Side-chain choices in a minibinder against an acylphosphatase-like protein

Our target is an acylphosphatase-like domain-containing protein from Cypionkella, and the sequence used here may be a single domain of it. The site is a largely helical surface, bordered by loops and a strand.

Here is the target: MQPETRMTAALPPDPAPDAAPLAAPEQSQRFAILGDVGAPVFAAWIARHARRLGLRGAILRHDAGRIDVVLTGLPDLLDAMALGCSLGPREVWVDRIDRAEAALQNLNEFASGGD

And here is the starting minibinder, 94 residues long: MKKQIQKVKKIISILENFIEENAGKTDPDSIALRRKLKAFLRFEQDRLALLERDDEPDSIESIIVDFTLDVVKDYWPLYPPELREKLQKVFSEN

Structure prediction before any mutation:
Amino acid sequence: MQPETRMTAALPPDPAPDAAPLAAPEQSQRFAILGDVGAPVFAAWIARHARRLGLRGAILRHDAGRIDVVLTGLPDLLDAMALGCSLGPREVWVDRIDRAEAALQNLNEFASGGD
Amino acid sequence: MKKQIQKVKKIISILENFIEENAGKTDPDSIALRRKLKAFLRFEQDRLALLERDDEPDSIESIIVDFTLDVVKDYWPLYPPELREKLQKVFSEN
């Protein structure tokens, strides 16, 4: 049943000492943000707020009714990002967000072009 | 952090009461306002669910609180004045 690995659990042991291990169990998720969401400011809004939460990712699609974004980071912060996107900036109207597990992305940071 | 949960519960009650008090209004501006307030109500209900997780670390909870406040601050000027005053009293409580 574990709904997500919480940060309160003991971390797994590091791999080899000189490896660059992940510090916590991160997840990748895909958000499909549905609504009247075509305003261009929403892309920059998403990038700014994802960076504030330490999430990496990219916007994969942005049209008038739908945004697809992939995000990687701590599960609780992915939950917070989904909550924030459910309102977004005041230029948009979000009806719902569909979330799905995604393959772990090999991104250092992302959507940074959309400051 | 227990105080943030109580604040969110008060905000939910204030929003619910305002929506109910205005449920009979049929002009387009009132309908649009109630739709927007229902979205804010759902946001606060979901925020409450996030904050009520018992095994969430304090540092993560603090990040979520700061982040969600940043998201909603853009919307404060859009609240009707009497609603904004009630909500501001809750935010000024310790």

The middle of the target's site is nonpolar, formed by Leu53, Leu77, Ala80, Leu83, Gly84 and Leu87. Around it lie the acidic Asp76 and Asp79, a helical stretch bearing Trp45, Arg48, His49 and Arg52, and a loop running from Gly88 toward Trp93. The binder faces this surface with its second and third helices and the loop between them.

Every structure and outcome we will discuss is a computational prediction, and none comes from an assay. Each variant makes one mutation in the binder and is compared with the reference, the best design up to that point.

Variant 1. We begin in the third helix with Asp74→Lys, which is predicted to diminish binding greatly. The aspartate rests against the target's Arg90. The lysine instead touches Leu87 and hydrogen-bonds to the target backbone at Leu87, Gly88, Pro89 and Val92. The binder shifts, and its Phe67 loses the target's His49 and Leu53. The new hydrogen bonds may therefore come at the expense of packing elsewhere. We keep the aspartate.

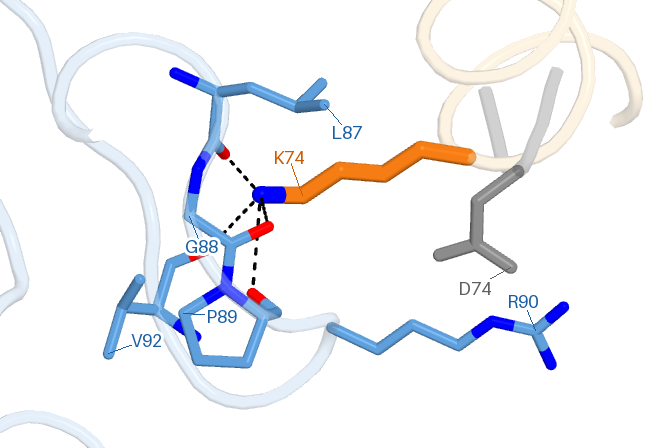
Asp74→Lys by the target's Leu87 to Arg90 and Val92, with the old binder laid onto the new pose, the old side chain gray, the new one orange and target residues blue. Here and below, any dashes link polar atoms that lie close in one sampled model; only those that persist from model to model count as bonds in the text.

Variant 2. Next door, Tyr75→Trp leaves predicted binding about the same. Either ring lies against the target's Leu87, Pro89 and Arg90. Tryptophan retains the hydrogen bond to the Gly88 backbone and gives up those to Leu87 and Pro89, which suggests that the shared contacts are enough. The reference is unchanged.

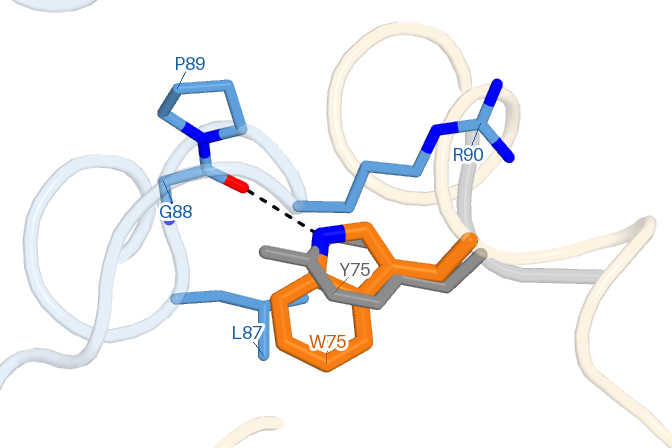
Tyr75→Trp with the target's Leu87, Gly88, Pro89 and Arg90.

Variant 3. Val71→Leu, also in the third helix, underperforms in silico. Valine meets the target's Trp45, Gly84 and Leu87, whereas leucine keeps only Trp45. The longer side chain probably fits this space less well, and new contacts elsewhere, with the target's Leu77 and Leu83, do not compensate. Valine stays.

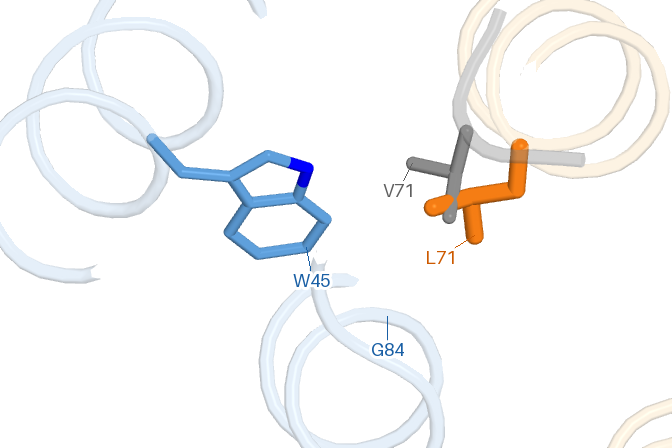
Val71→Leu near the target's Trp45 and Gly84, with the old binder superimposed on the new pose.

Variant 4. With Phe67→Val, a helical turn earlier, we expect a far weaker binder. The phenyl ring spans the target's His49, Leu53, Ala80, Met81 and Gly84, but valine reaches only Leu53. Small residues such as Ala80 and Gly84 leave room on a helix surface, and valine is presumably too short to fill it. We set it aside.

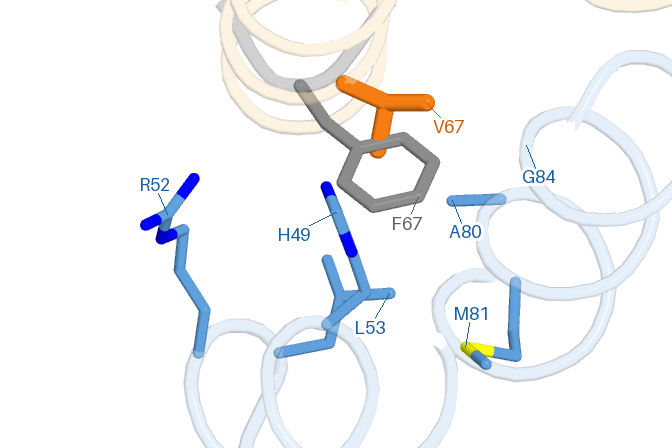
Phe67→Val among the target's His49, Leu53, Ala80, Met81 and Gly84.

Variant 5. Phe67→Lys underperforms in silico by a wide margin. This variant cannot be placed reliably on the target, so we have no new contacts to inspect. A likely cause is that the ring's packing is lost and a charge is offered to a mostly nonpolar hollow. Phenylalanine remains.

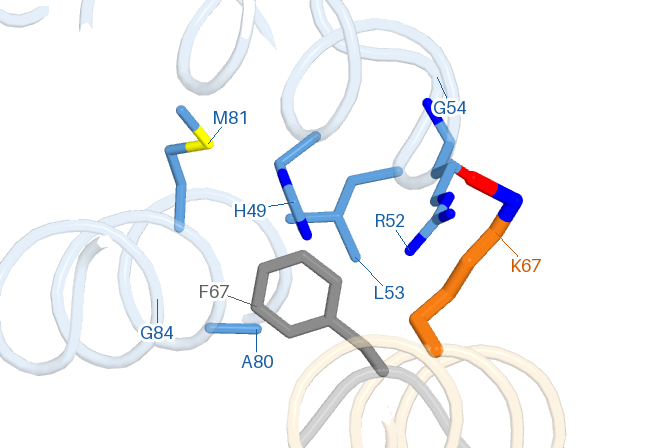
Phe67→Lys with target residues including His49, Arg52, Leu53, Ala80 and Gly84.

Variant 6. We move to the second helix, where Ala39→Ile is predicted to diminish binding. Alanine sits against the target's Trp93, while isoleucine meets Leu83, Ser86 and Leu87 in a shifted pose. The binder's Arg47 loses the target's Leu83, and its Arg53 loses a salt bridge to Asp79. The added bulk seems to push the binder off its seat, and we retain alanine.

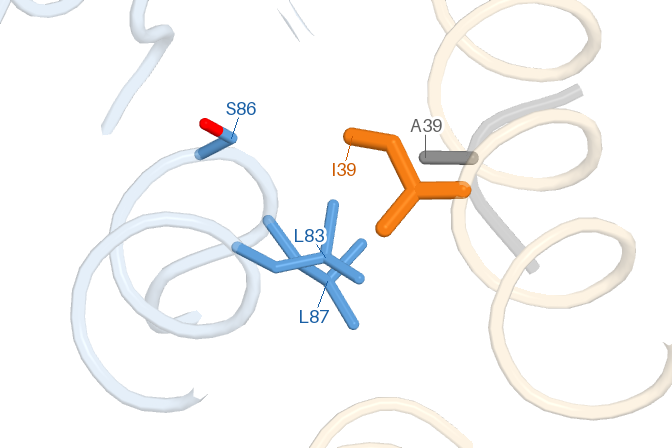
Ala39→Ile beside the target's Leu83, Ser86 and Leu87, with the old binder laid onto the new pose.

Variant 7. One turn along, Phe43→Ser is expected to give a much weaker binder. Phenylalanine covers the target's Leu83 and Leu87, and with serine no dependable arrangement of the complex emerges. We can infer that a small polar group is a poor substitute for a ring over these leucines. The mutation is dropped.

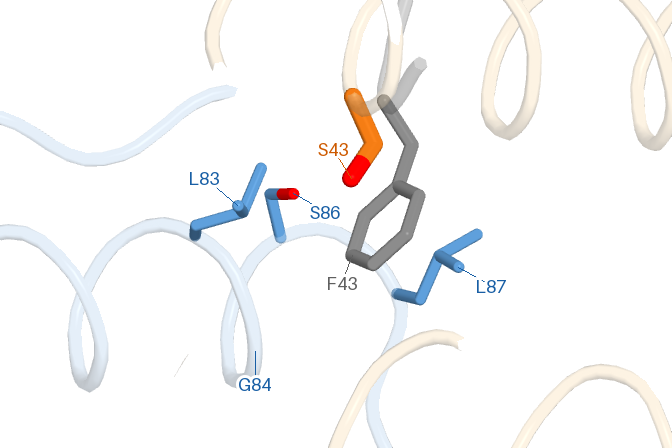
Phe43→Ser, overlaid on the earlier design's pose, with the target's Leu83, Gly84, Ser86 and Leu87.

Variant 8. Asp46→Ile, in the same helix, sharply underperforms in silico. The aspartate only grazes the target's Leu83, and the variant's position on the target is uncertain. So slight a contact does not explain so large a loss. Aspartate stays.

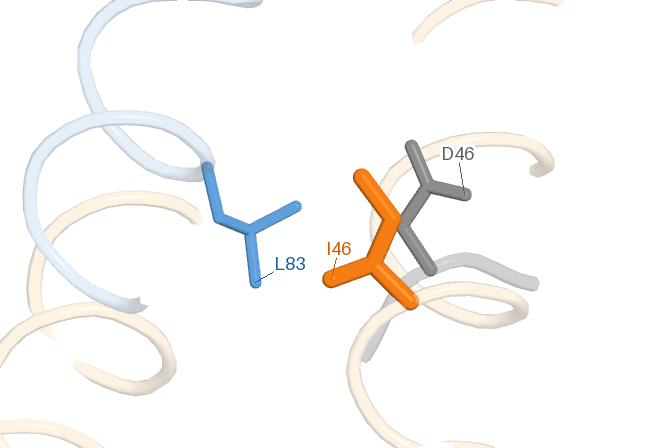
Asp46→Ile, overlaid on the earlier design's pose, near the target's Leu83.

Variant 9. In the loop between the two helices, Glu56→Ile is predicted to boost binding. Glutamate holds a negative charge close to the target's Asp76, while isoleucine is neutral and hardly brushes that residue. With so little new packing, the gain most plausibly comes from relieving repulsion. This variant becomes the reference.

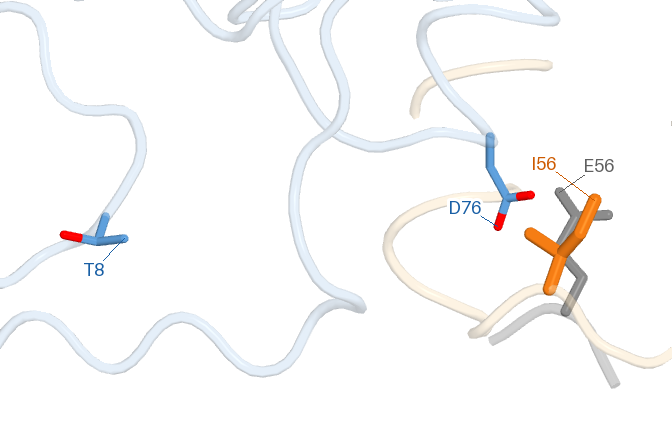
Glu56→Ile with the target's Thr8 and Asp76.

Variant 10. On this new background, Tyr75→Trp performs on a par with the reference in silico. The indole lies along the target's Leu87, Pro89 and Arg90, and of tyrosine's hydrogen bonds to the backbone it again keeps only the one to Gly88. The target loop appears to accept either ring, and we continue with tyrosine.

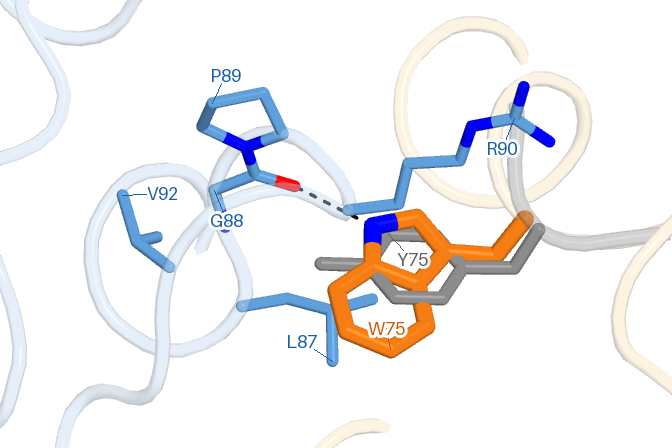
Tyr75→Trp alongside the target's Leu87 to Arg90 and Val92.

Variant 11. Phe67→Ile is expected to make a weaker binder. Isoleucine holds on to the target's Leu53 and Ala80 but misses His49, Met81 and Gly84. Neighboring packing suffers too, as the binder's Ile64, Asp70 and Val71 draw away from Ala80, Arg52 and Trp45, respectively. Together with valine and lysine, this suggests that the position needs a ring's reach as well as nonpolar character. We keep phenylalanine.

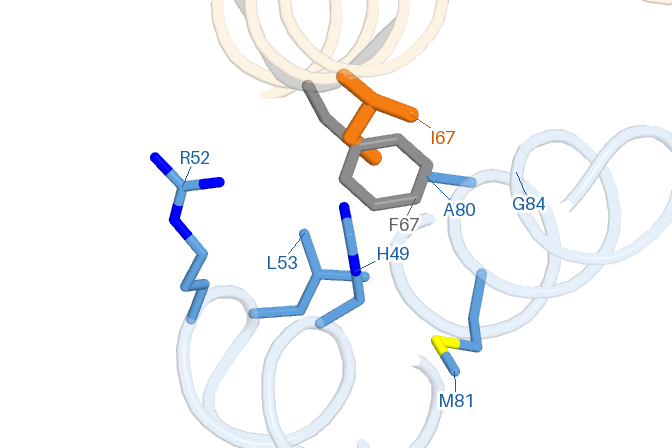
Phe67→Ile among the target's His49, Leu53, Ala80, Met81 and Gly84.

Variant 12. Early in the third helix, Ile60→Met makes no appreciable difference to predicted binding. Both side chains touch the target's Leu77, and methionine also reaches Asp76. A nonpolar chain probably gains little from lying beside an acidic residue. The reference stands.

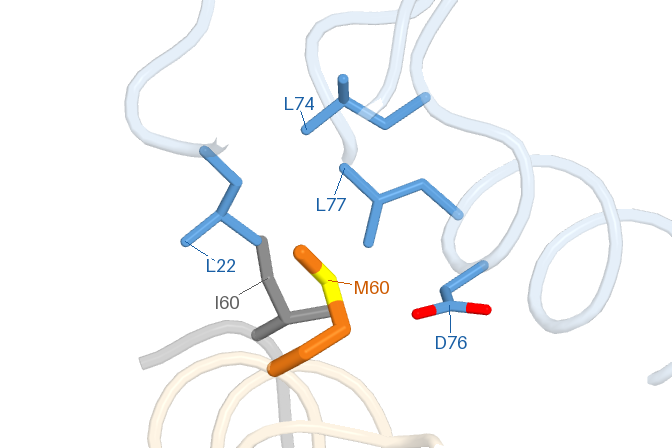
Ile60→Met with the target's Leu22, Leu74, Asp76 and Leu77.

Variant 13. Back in the second helix, Phe40→Leu outperforms the reference in silico. Both residues contact the target's Leu87, so the local contact does not explain the result. Elsewhere, the binder's Asp74 gains a salt bridge and a backbone hydrogen bond with the target's Arg90, its Leu78 leaves that arginine, and its Ile56 settles against Asp76. The smaller side chain may allow a closer fit at these edges. We carry Leu40 forward with Ile56.

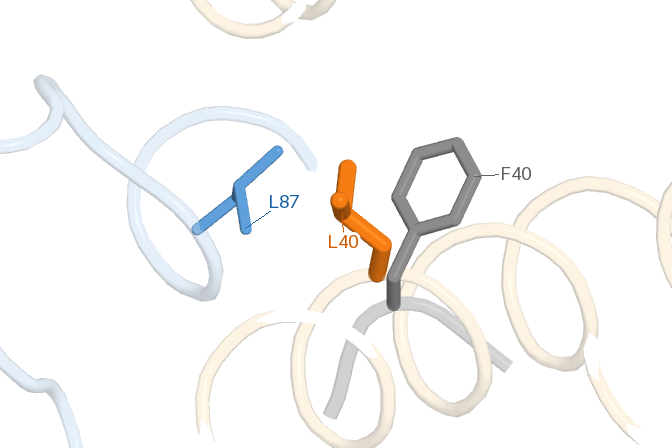
Phe40→Leu next to the target's Leu87.

Variant 14. Two turns along, Arg47→Ile is expected to yield a stronger binder. Arginine leans on the target's Leu83, and isoleucine engages both Leu83 and Ala80. Nearby, the binder's Phe43, Asp46 and Leu50 gain contacts with Gly84, Leu83 and Asp79, respectively, although its Leu40, Phe67 and Val71 loosen from Leu87, Met81 and Trp45. A compact hydrophobic residue likely suits this nonpolar patch better than a long charged one. Ile47 joins the reference.

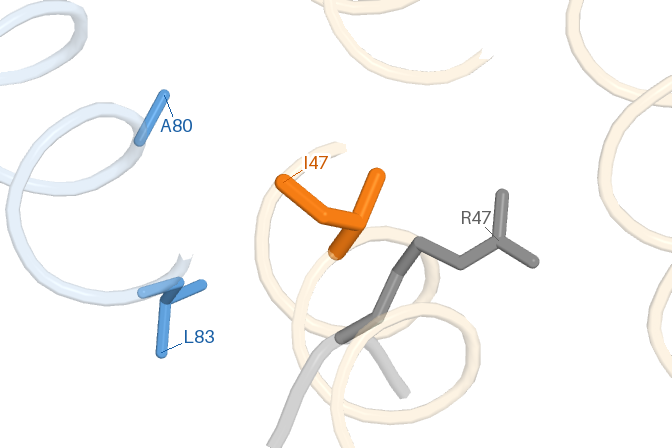
Arg47→Ile with the target's Ala80 and Leu83.

Variant 15. With Leu40 and Ile47 in place, Tyr75→Trp is again neutral in silico. Contacts with the target's Leu87, Pro89 and Arg90 persist, as does the hydrogen bond to Gly88. The bond to the Pro89 backbone goes, and the binder's Lys36 now touches Arg90. The two rings still look interchangeable, and tyrosine stays.

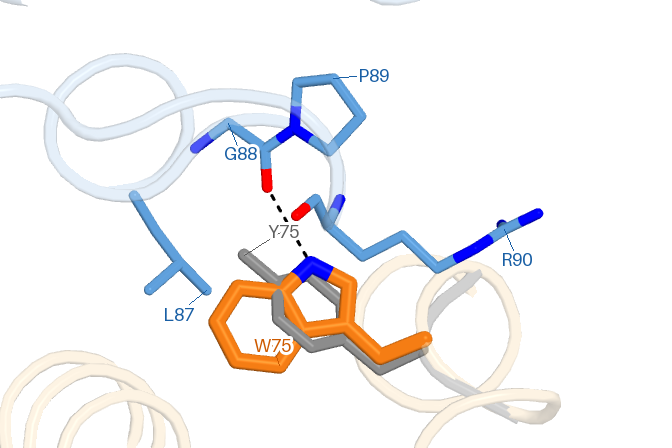
Tyr75→Trp against the target's Leu87, Gly88, Pro89 and Arg90.

Variant 16. For Arg35→Lys, in the second helix, predicted binding holds steady. Each residue lies against the target's Trp93. Both offer a long chain with a positive tip, which presumably serves equally well beside an indole ring. We stay with arginine.

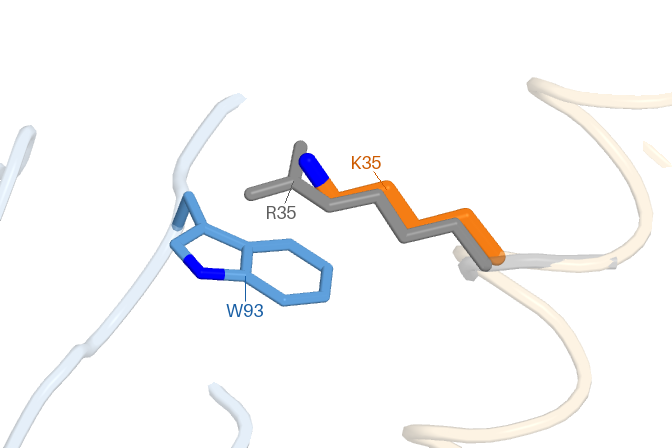
Arg35→Lys beside the target's Trp93.

Variant 17. In the third helix, Val71→Trp is predicted to diminish binding. By now valine only skims the target's Trp45, His49 and Leu87. Tryptophan presses on all of these, plus Gly84 and Gly88, but the binder's Asp74 loses its hydrogen bond to Trp45, and its Tyr75 loses one to the Pro89 backbone. As with leucine, the larger residue seems to fit poorly, here despite touching more of the target. Valine is retained.

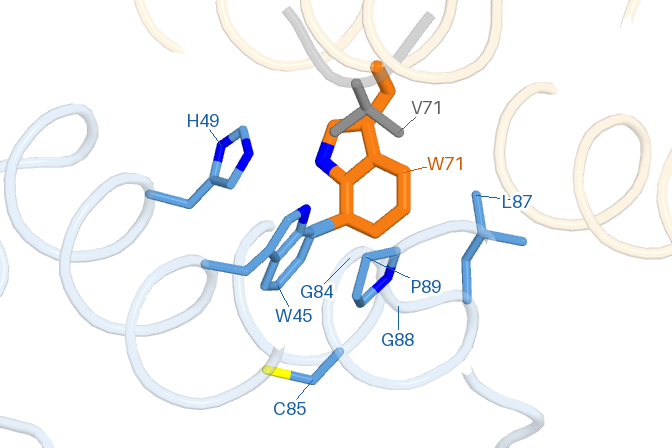
Val71→Trp with target residues including Trp45, His49, Gly84, Leu87 and Gly88.

Variant 18. Ile63→Thr, earlier in that helix, roughly matches the reference in silico. Threonine preserves isoleucine's contacts with the target's Leu53 and Leu77. It is also branched at the beta carbon and has a methyl group, which may be all this spot requires. The mutation is not carried forward.

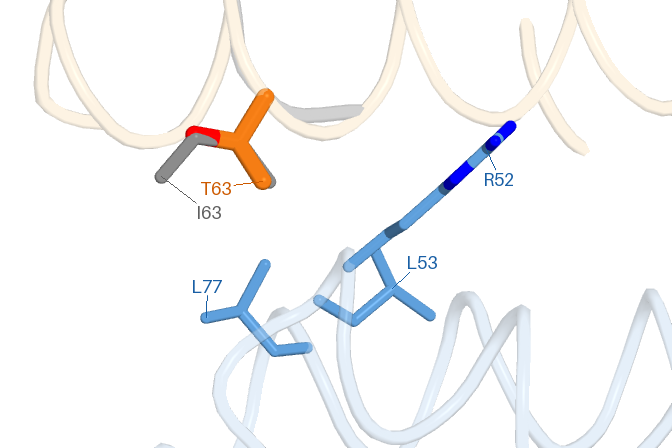
Ile63→Thr near the target's Arg52, Leu53 and Leu77.

Variant 19. At the far end of the third helix, Pro77→Glu leaves predicted binding essentially unchanged. Proline and glutamate both rest against the target's Arg90, which the binder's Lys36 now touches too. Despite the opposite charges, the glutamate makes no salt bridge, which may be why nothing is gained. Proline stays.

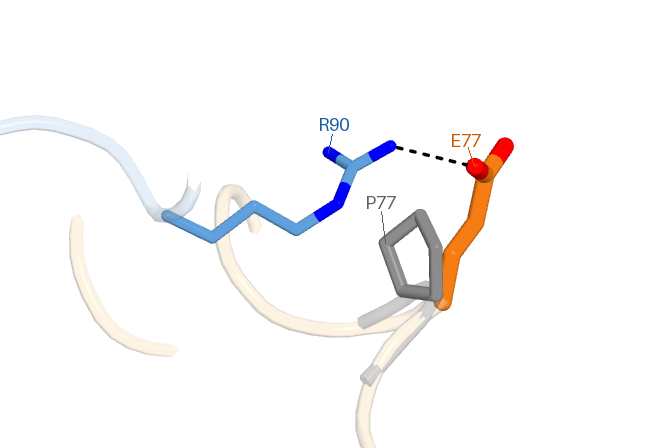
Pro77→Glu with the target's Arg90.

The best design overall is thus variant 14, which combines Glu56→Ile, Phe40→Leu and Arg47→Ile and is expected to be a far stronger binder than the start. Its interface is modelled with confidence.

Here is its sequence: MKKQIQKVKKIISILENFIEENAGKTDPDSIALRRKLKALLRFEQDILALLERDDIPDSIESIIVDFTLDVVKDYWPLYPPELREKLQKVFSEN

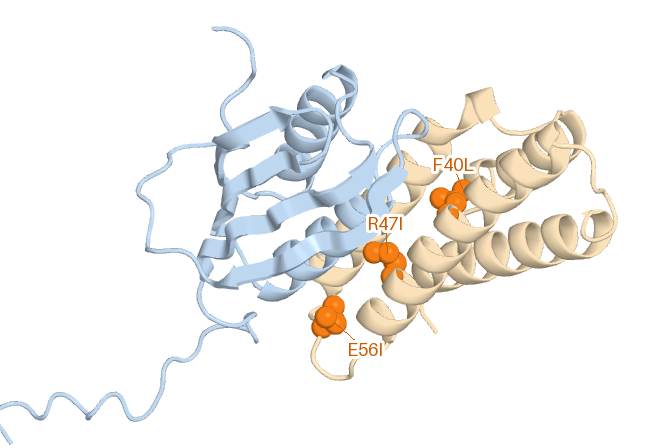
The whole final complex, with the target pale blue, the binder pale orange and the changed side chains Leu40, Ile47 and Ile56 as orange spheres.

So what does this target want from a binder? The predictions favor a nonpolar center built on two aromatic rings: the binder's Phe67, reaching from the target's His49 and Leu53 to Ala80 and Gly84, and its Phe43, over Leu83 and Leu87. In support, they prefer isoleucine to arginine at binder position 47, leucine to phenylalanine at 40, and an uncharged isoleucine at 56, beside the target's Asp76.

Around that center, the favored design pairs opposite charges: the binder's Arg53 with the target's Asp76 and Asp79, its Asp70 with Arg52, and its Asp74 with Arg48. Of these binder positions, only 74 is varied here. Tyrosine or tryptophan at binder position 75 serves against the target's Gly88 loop, and positions 35, 60, 63 and 77 tolerate the substitutions tried.

The predictions argue against small or charged replacements for the central rings, extra bulk at binder positions 39 and 71, lysine at 74, an acid at 56 and, for reasons that remain unclear, isoleucine at 46. They favor added contacts only where the rest of the interface can accommodate them.